Student: How can a binder cover a surface that mixes oily side chains with exposed glutamates? The target is TrbB, a thiol-disulfide isomerase involved in type-F conjugative pilin assembly.

Its sequence is: MKKSLLALLLLSSLAHASTWEEIAALDAEKSAVSAQPAAPASVSTTAARPARWLPLSNGQRVNLANWKVVVFIQSSCPYCHKFDPVLKATAEQHGFEVMAFSLDGQGDPTYPSPLMATPEVMKEFFAGLPVATPTTFLVNVNTMATFPLLQGAVEQPMFLSRLDEVFLFALQGGQQ

The starting minibinder is: QLSREAQRRRAFVLLYAAAMQEPNPREFLKEFIREHLGPEAEEIVAQIDDDFDYDALLERFTTEQGLRLGRAFLASQ

Tutor: It has to bury the oily groups while leaving the charges water or a partner. The structures and binding effects here are computed, not measured, and may be mistaken.

Student: Does Val13 to Ile, in the binder's first helix, leave affinity intact?

Tutor: Yes, predicted affinity is about the same. Valine touches target Glu120, Val121 and Glu124. Isoleucine keeps only Glu120 in a shifted pose, while binder Gln7 reaches target Met144, perhaps compensating. Valine stays.

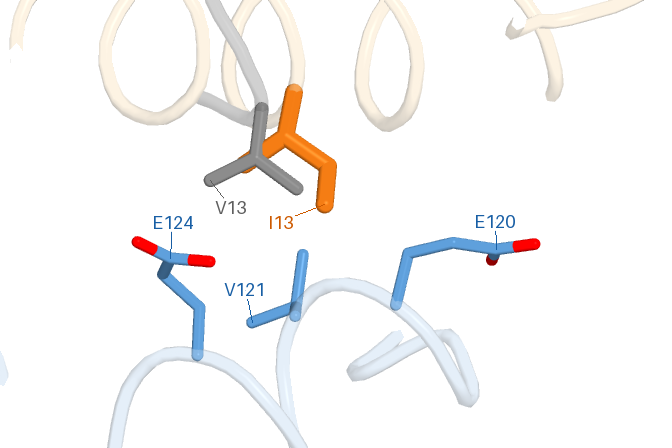
Val13 to Ile beside target Glu120, Val121 and Glu124, with the old side chain gray, the new orange and the target's residues blue. Here and below, any dashes link polar atoms that lie close in one sampled model; the text goes by what most predictions agree on, which may be fewer bonds.

Student: I'm curious whether Leu14 to Tyr, next door, holds the target more firmly.

Tutor: Yes, far more firmly in the prediction, making this the baseline. Tyrosine keeps leucine's contacts with target Phe101 and Phe125 and adds Met99, so its ring probably fills this hydrophobic patch better. The pose also shifts, and binder Gln21 hydrogen-bonds to the target backbone at Pro114 and Met116.

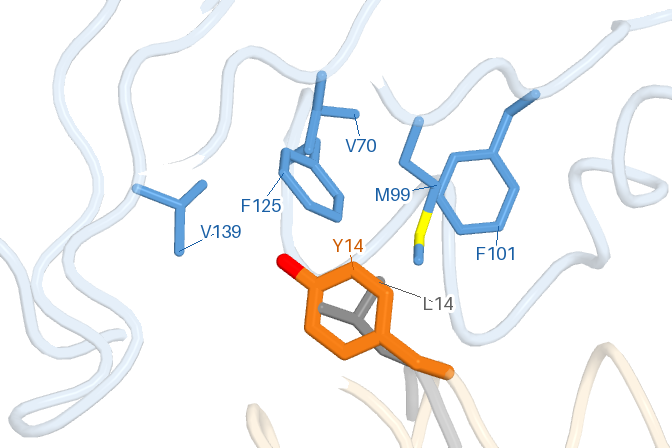
Leu14 to Tyr among target Met99, Phe101 and Phe125.

Student: Determine whether binding rises after Gln1 to Ser, at the binder's tip.

Tutor: Yes, predicted binding rises, and Ser1 joins the baseline. Neither residue steadily touches the target. As the pose shifts, binder Arg71 settles against target Asn142 and binder Gln21 loses its Pro114 bond, but these contacts don't clearly explain the gain.

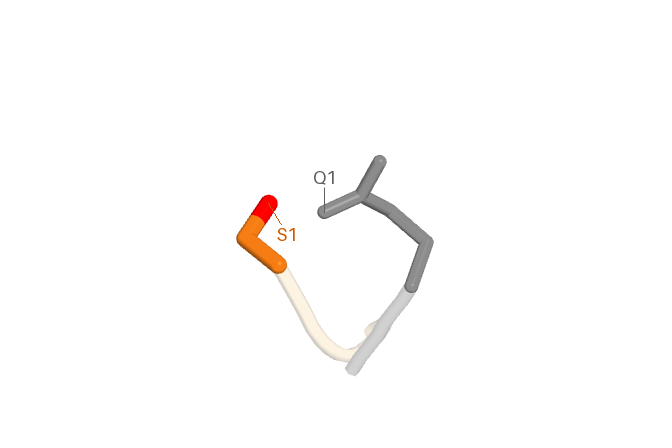
Gln1 to Ser, with no target residue close enough to draw.

Student: Predict how Tyr14 to Ile, Ala17 to Leu and Tyr54 to Glu together shift affinity.

Tutor: Downward; affinity likely drops sharply, and no reliable pose emerges. In the baseline, Ala17 grazes target Phe101, Met116, Thr118 and Val121, while Tyr54, in the fourth helix, rests against target Glu120. Losing the ring at 14, crowding at 17 or charge repulsion at 54 could each contribute.

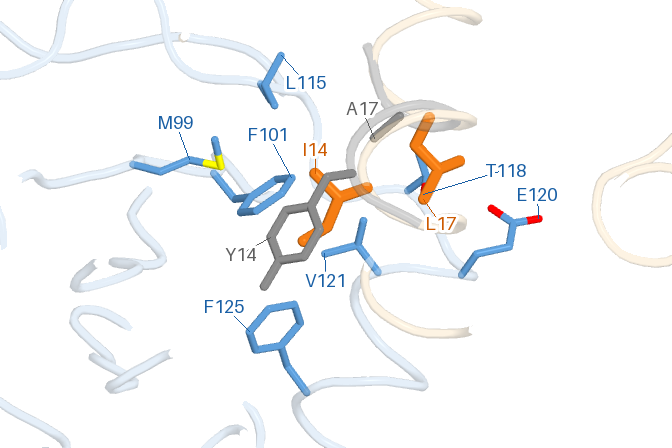
Tyr14 to Ile and Ala17 to Leu, overlaid on the earlier pose near target Phe101, Val121 and Phe125.

Student: Do Arg10 to Glu, Val13 to Arg and Tyr54 to Lys leave affinity intact?

Tutor: No, predicted affinity drops steeply, and the candidate cannot be placed with confidence. Binder Arg10 forms a salt bridge with target Glu124, so reversing its charge plausibly brings repulsion, though the other replacements may share the blame.

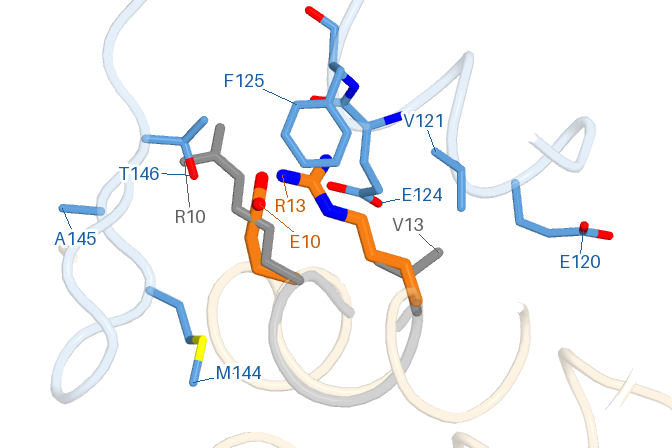
Arg10 to Glu and Val13 to Arg, overlaid on the earlier pose near target Glu120, Val121 and Glu124.

Student: I wonder whether Tyr54 to Phe binds more firmly than the baseline.

Tutor: No, about as firmly by prediction, so tyrosine stays. Both rings lie against target Glu120, suggesting the hydroxyl adds little.

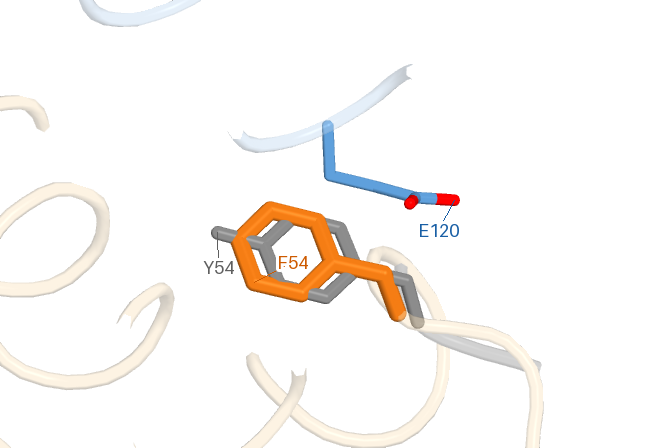
Tyr54 to Phe beside target Glu120.

Student: Determine whether binding rises after Arg10 to Ile, Val13 to Arg and Gln21 to Asn.

Tutor: No, computed binding falls a long way. In a shifted pose, binder Arg13 gains a salt bridge to target Glu124, but positions 9 and 10 lose theirs, possibly a poor trade. Asn21 keeps glutamine's contacts. No single replacement is isolated.

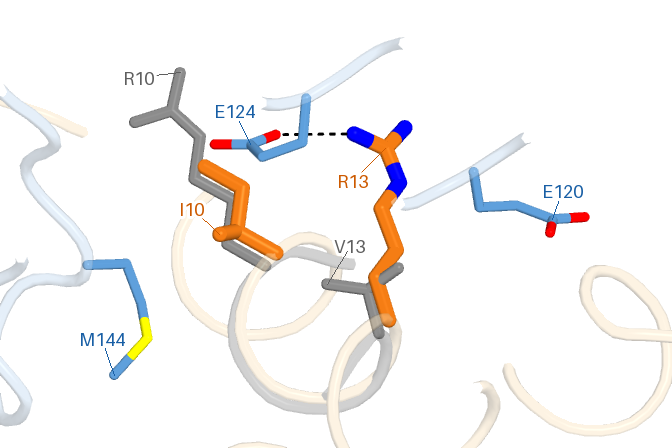
Val13 to Arg and Arg10 to Ile near target Glu120, Glu124 and Met144.

Student: Predict which way Gln21 to Val, in the first helix, moves affinity.

Tutor: Downward; affinity likely drops. Valine still touches target Leu115 and Met116, but its side chain cannot hydrogen-bond to the Met116 backbone. That loss may explain the drop, although the pose also shifts and binder Arg9 loses its salt bridge.

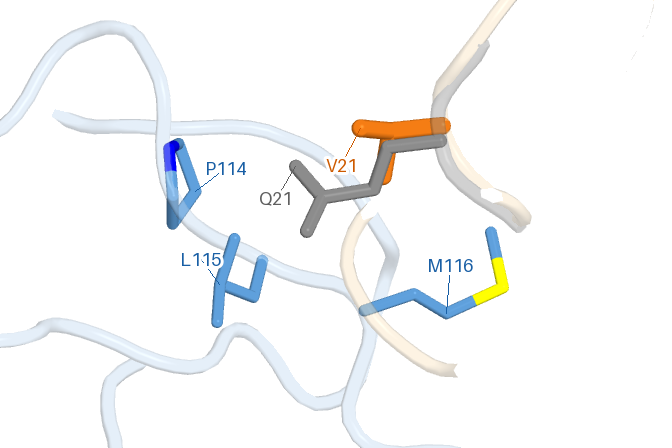
Gln21 to Val beside target Pro114, Leu115 and Met116.

Student: Does Tyr54 to Val leave affinity intact?

Tutor: No, modelled affinity drops. Valine still meets target Glu120, but the binder shifts, and its Gln7 loses a backbone bond to target Thr143 while its Arg10 gains hydrogen bonds. A broad ring may support the pose better than a short, branched side chain.

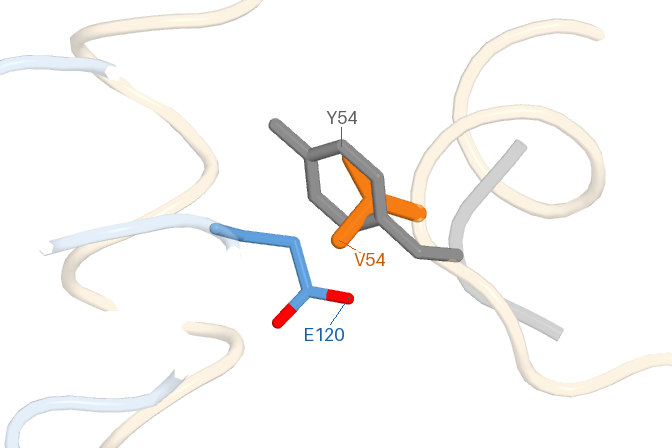
Tyr54 to Val beside target Glu120.

Student: I'm curious whether Arg10 to Thr, Gln21 to Phe and Leu74 to Lys give a firmer hold.

Tutor: No, the predicted hold is far weaker, with no dependable pose. This removes the side chains that pair with target Glu124 and bond to Met116. It also puts a charge in the fifth helix, where leucine nestles against target Lys68, Met99, Val141 and Met144. Any of these could hurt.

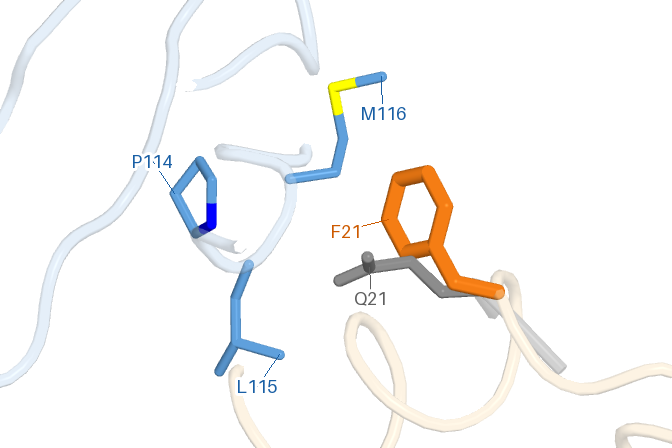
Gln21 to Phe, overlaid on the earlier pose near target Pro114, Leu115 and Met116.

Student: Determine whether binding rises after Ala11 to Trp, Val13 to Lys and Gln21 to Val.

Tutor: No, it falls sharply in the prediction. Tryptophan touches target Met144, as alanine does. Lysine gives up target Val121 and pairs with Glu124, which loses its bridge to binder Arg9. Valine again forfeits the Met116 bond, but costs less alone, so its companions probably add to the damage.

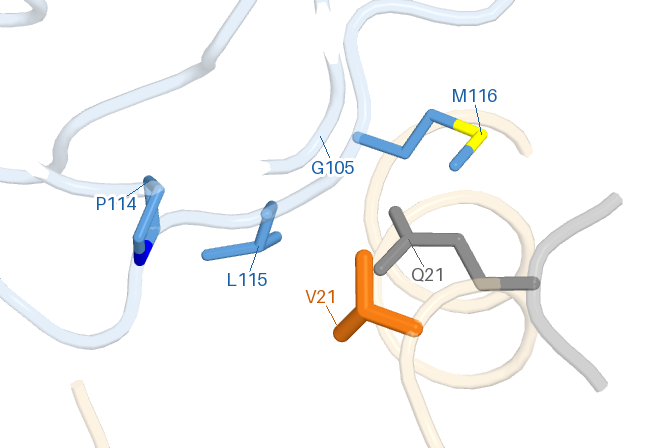
Gln21 to Val near target Gly105, Pro114, Leu115 and Met116.

Student: Predict the direction in which Leu74 to Tyr shifts affinity.

Tutor: Downward; affinity likely drops a great deal. Tyrosine keeps leucine's contacts, including the backbone hydrogen bond to target Lys68, and adds Val139. The pose shifts, however, and binder Gln7 loses its bond to target Thr143. The contacts hardly explain so large a fall; perhaps the ring is too bulky here.

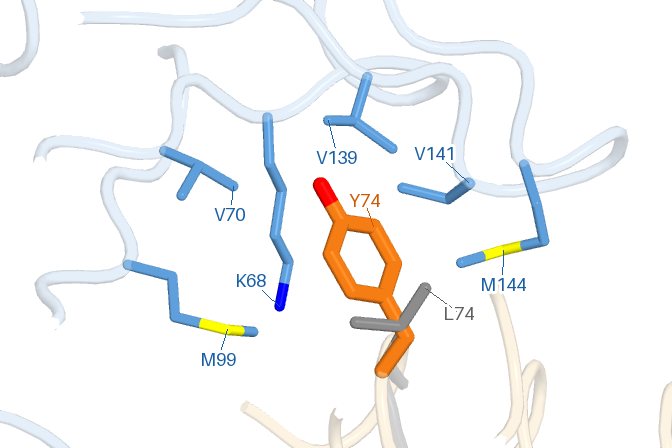
Leu74 to Tyr among target Lys68, Met99, Val139, Val141 and Met144.

Student: Does Gln21 to Ile leave affinity intact?

Tutor: No, expected affinity drops. Like valine, isoleucine touches target Leu115 and Met116 in a shifted pose without the backbone bond. A larger oily group apparently cannot stand in for the amide.

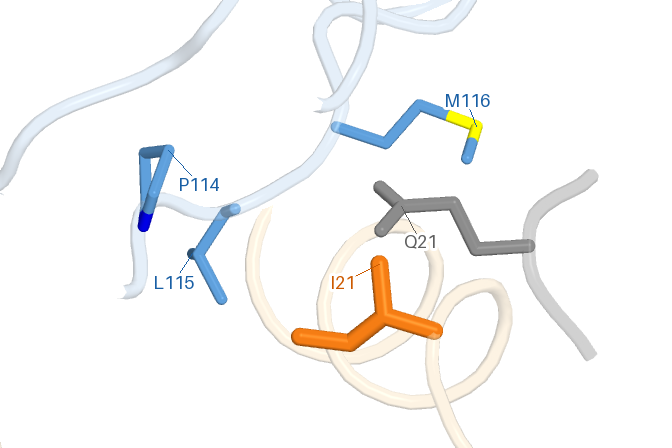
Gln21 to Ile beside target Pro114, Leu115 and Met116.

Student: I wonder whether Gln21 to Asn, Tyr54 to Phe and Gly66 to Ala leave the target bound more firmly.

Tutor: Yes, more firmly by prediction, and all three enter the baseline. Asparagine preserves the bond to target Met116, and phenylalanine the contact with Glu120. Binder Phe73 takes over from Leu74 against target Met99. Position 66 makes no steady contact either way, though alanine may stiffen the fifth helix. The credit belongs to the combination.

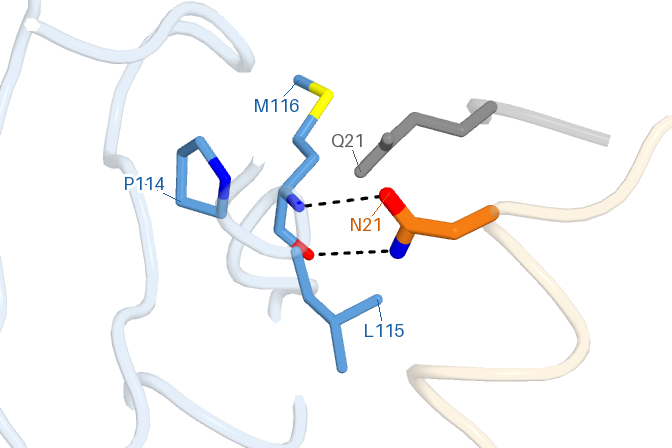
Gln21 to Asn beside target Pro114, Leu115 and Met116.

Student: Determine whether binding rises after Ala75 to Leu, in the fifth helix.

Tutor: No, predicted binding stays about flat, so alanine remains. Alanine skims target Thr46, whereas leucine reaches Arg49. Binder Arg71 rearranges its contacts and binder Leu67 leaves target Met144, so gains and losses may cancel.

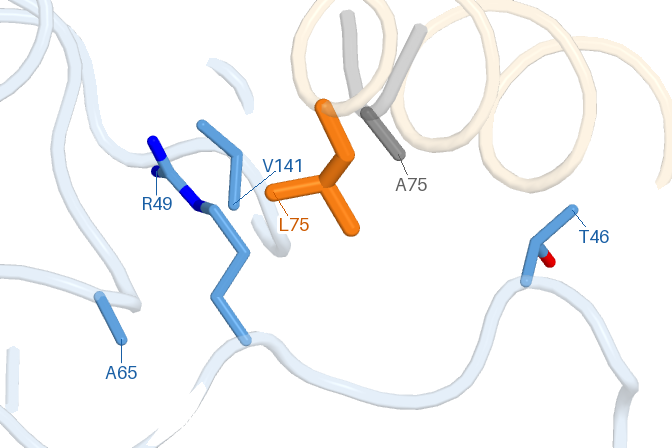
Ala75 to Leu near target Thr46 and Arg49.

Student: Which design comes out best, and what does this target want?

Tutor: The best carries Gln1 to Ser, Leu14 to Tyr, Gln21 to Asn, Tyr54 to Phe and Gly66 to Ala. It is predicted to bind far better than the start, with a confidently modelled interface.

Its sequence is: SLSREAQRRRAFVYLYAAAMNEPNPREFLKEFIREHLGPEAEEIVAQIDDDFDFDALLERFTTEQALRLGRAFLASQ

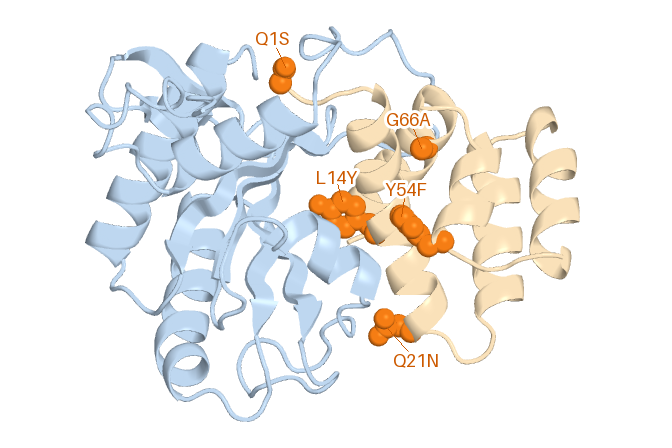
The final complex, with the target pale blue, the binder pale orange and side chains that differ from the start as orange spheres.

Tutor: The predictions favor tyrosine at binder position 14 against target Met99, Phe101 and Phe125, and an amide at 21 for the target's Met116 backbone. They favor binder Arg9 and Arg10 opposite target Glu124, valine or isoleucine at 13, an aromatic ring at 54 beside target Glu120, and leucine at 74 near target Val141 and Met144.

They disfavor valine or isoleucine at binder position 21, valine at 54 and tyrosine at 74. Placing a positive charge at 13 or removing Arg10 also looks risky, though that evidence comes only from combined replacements.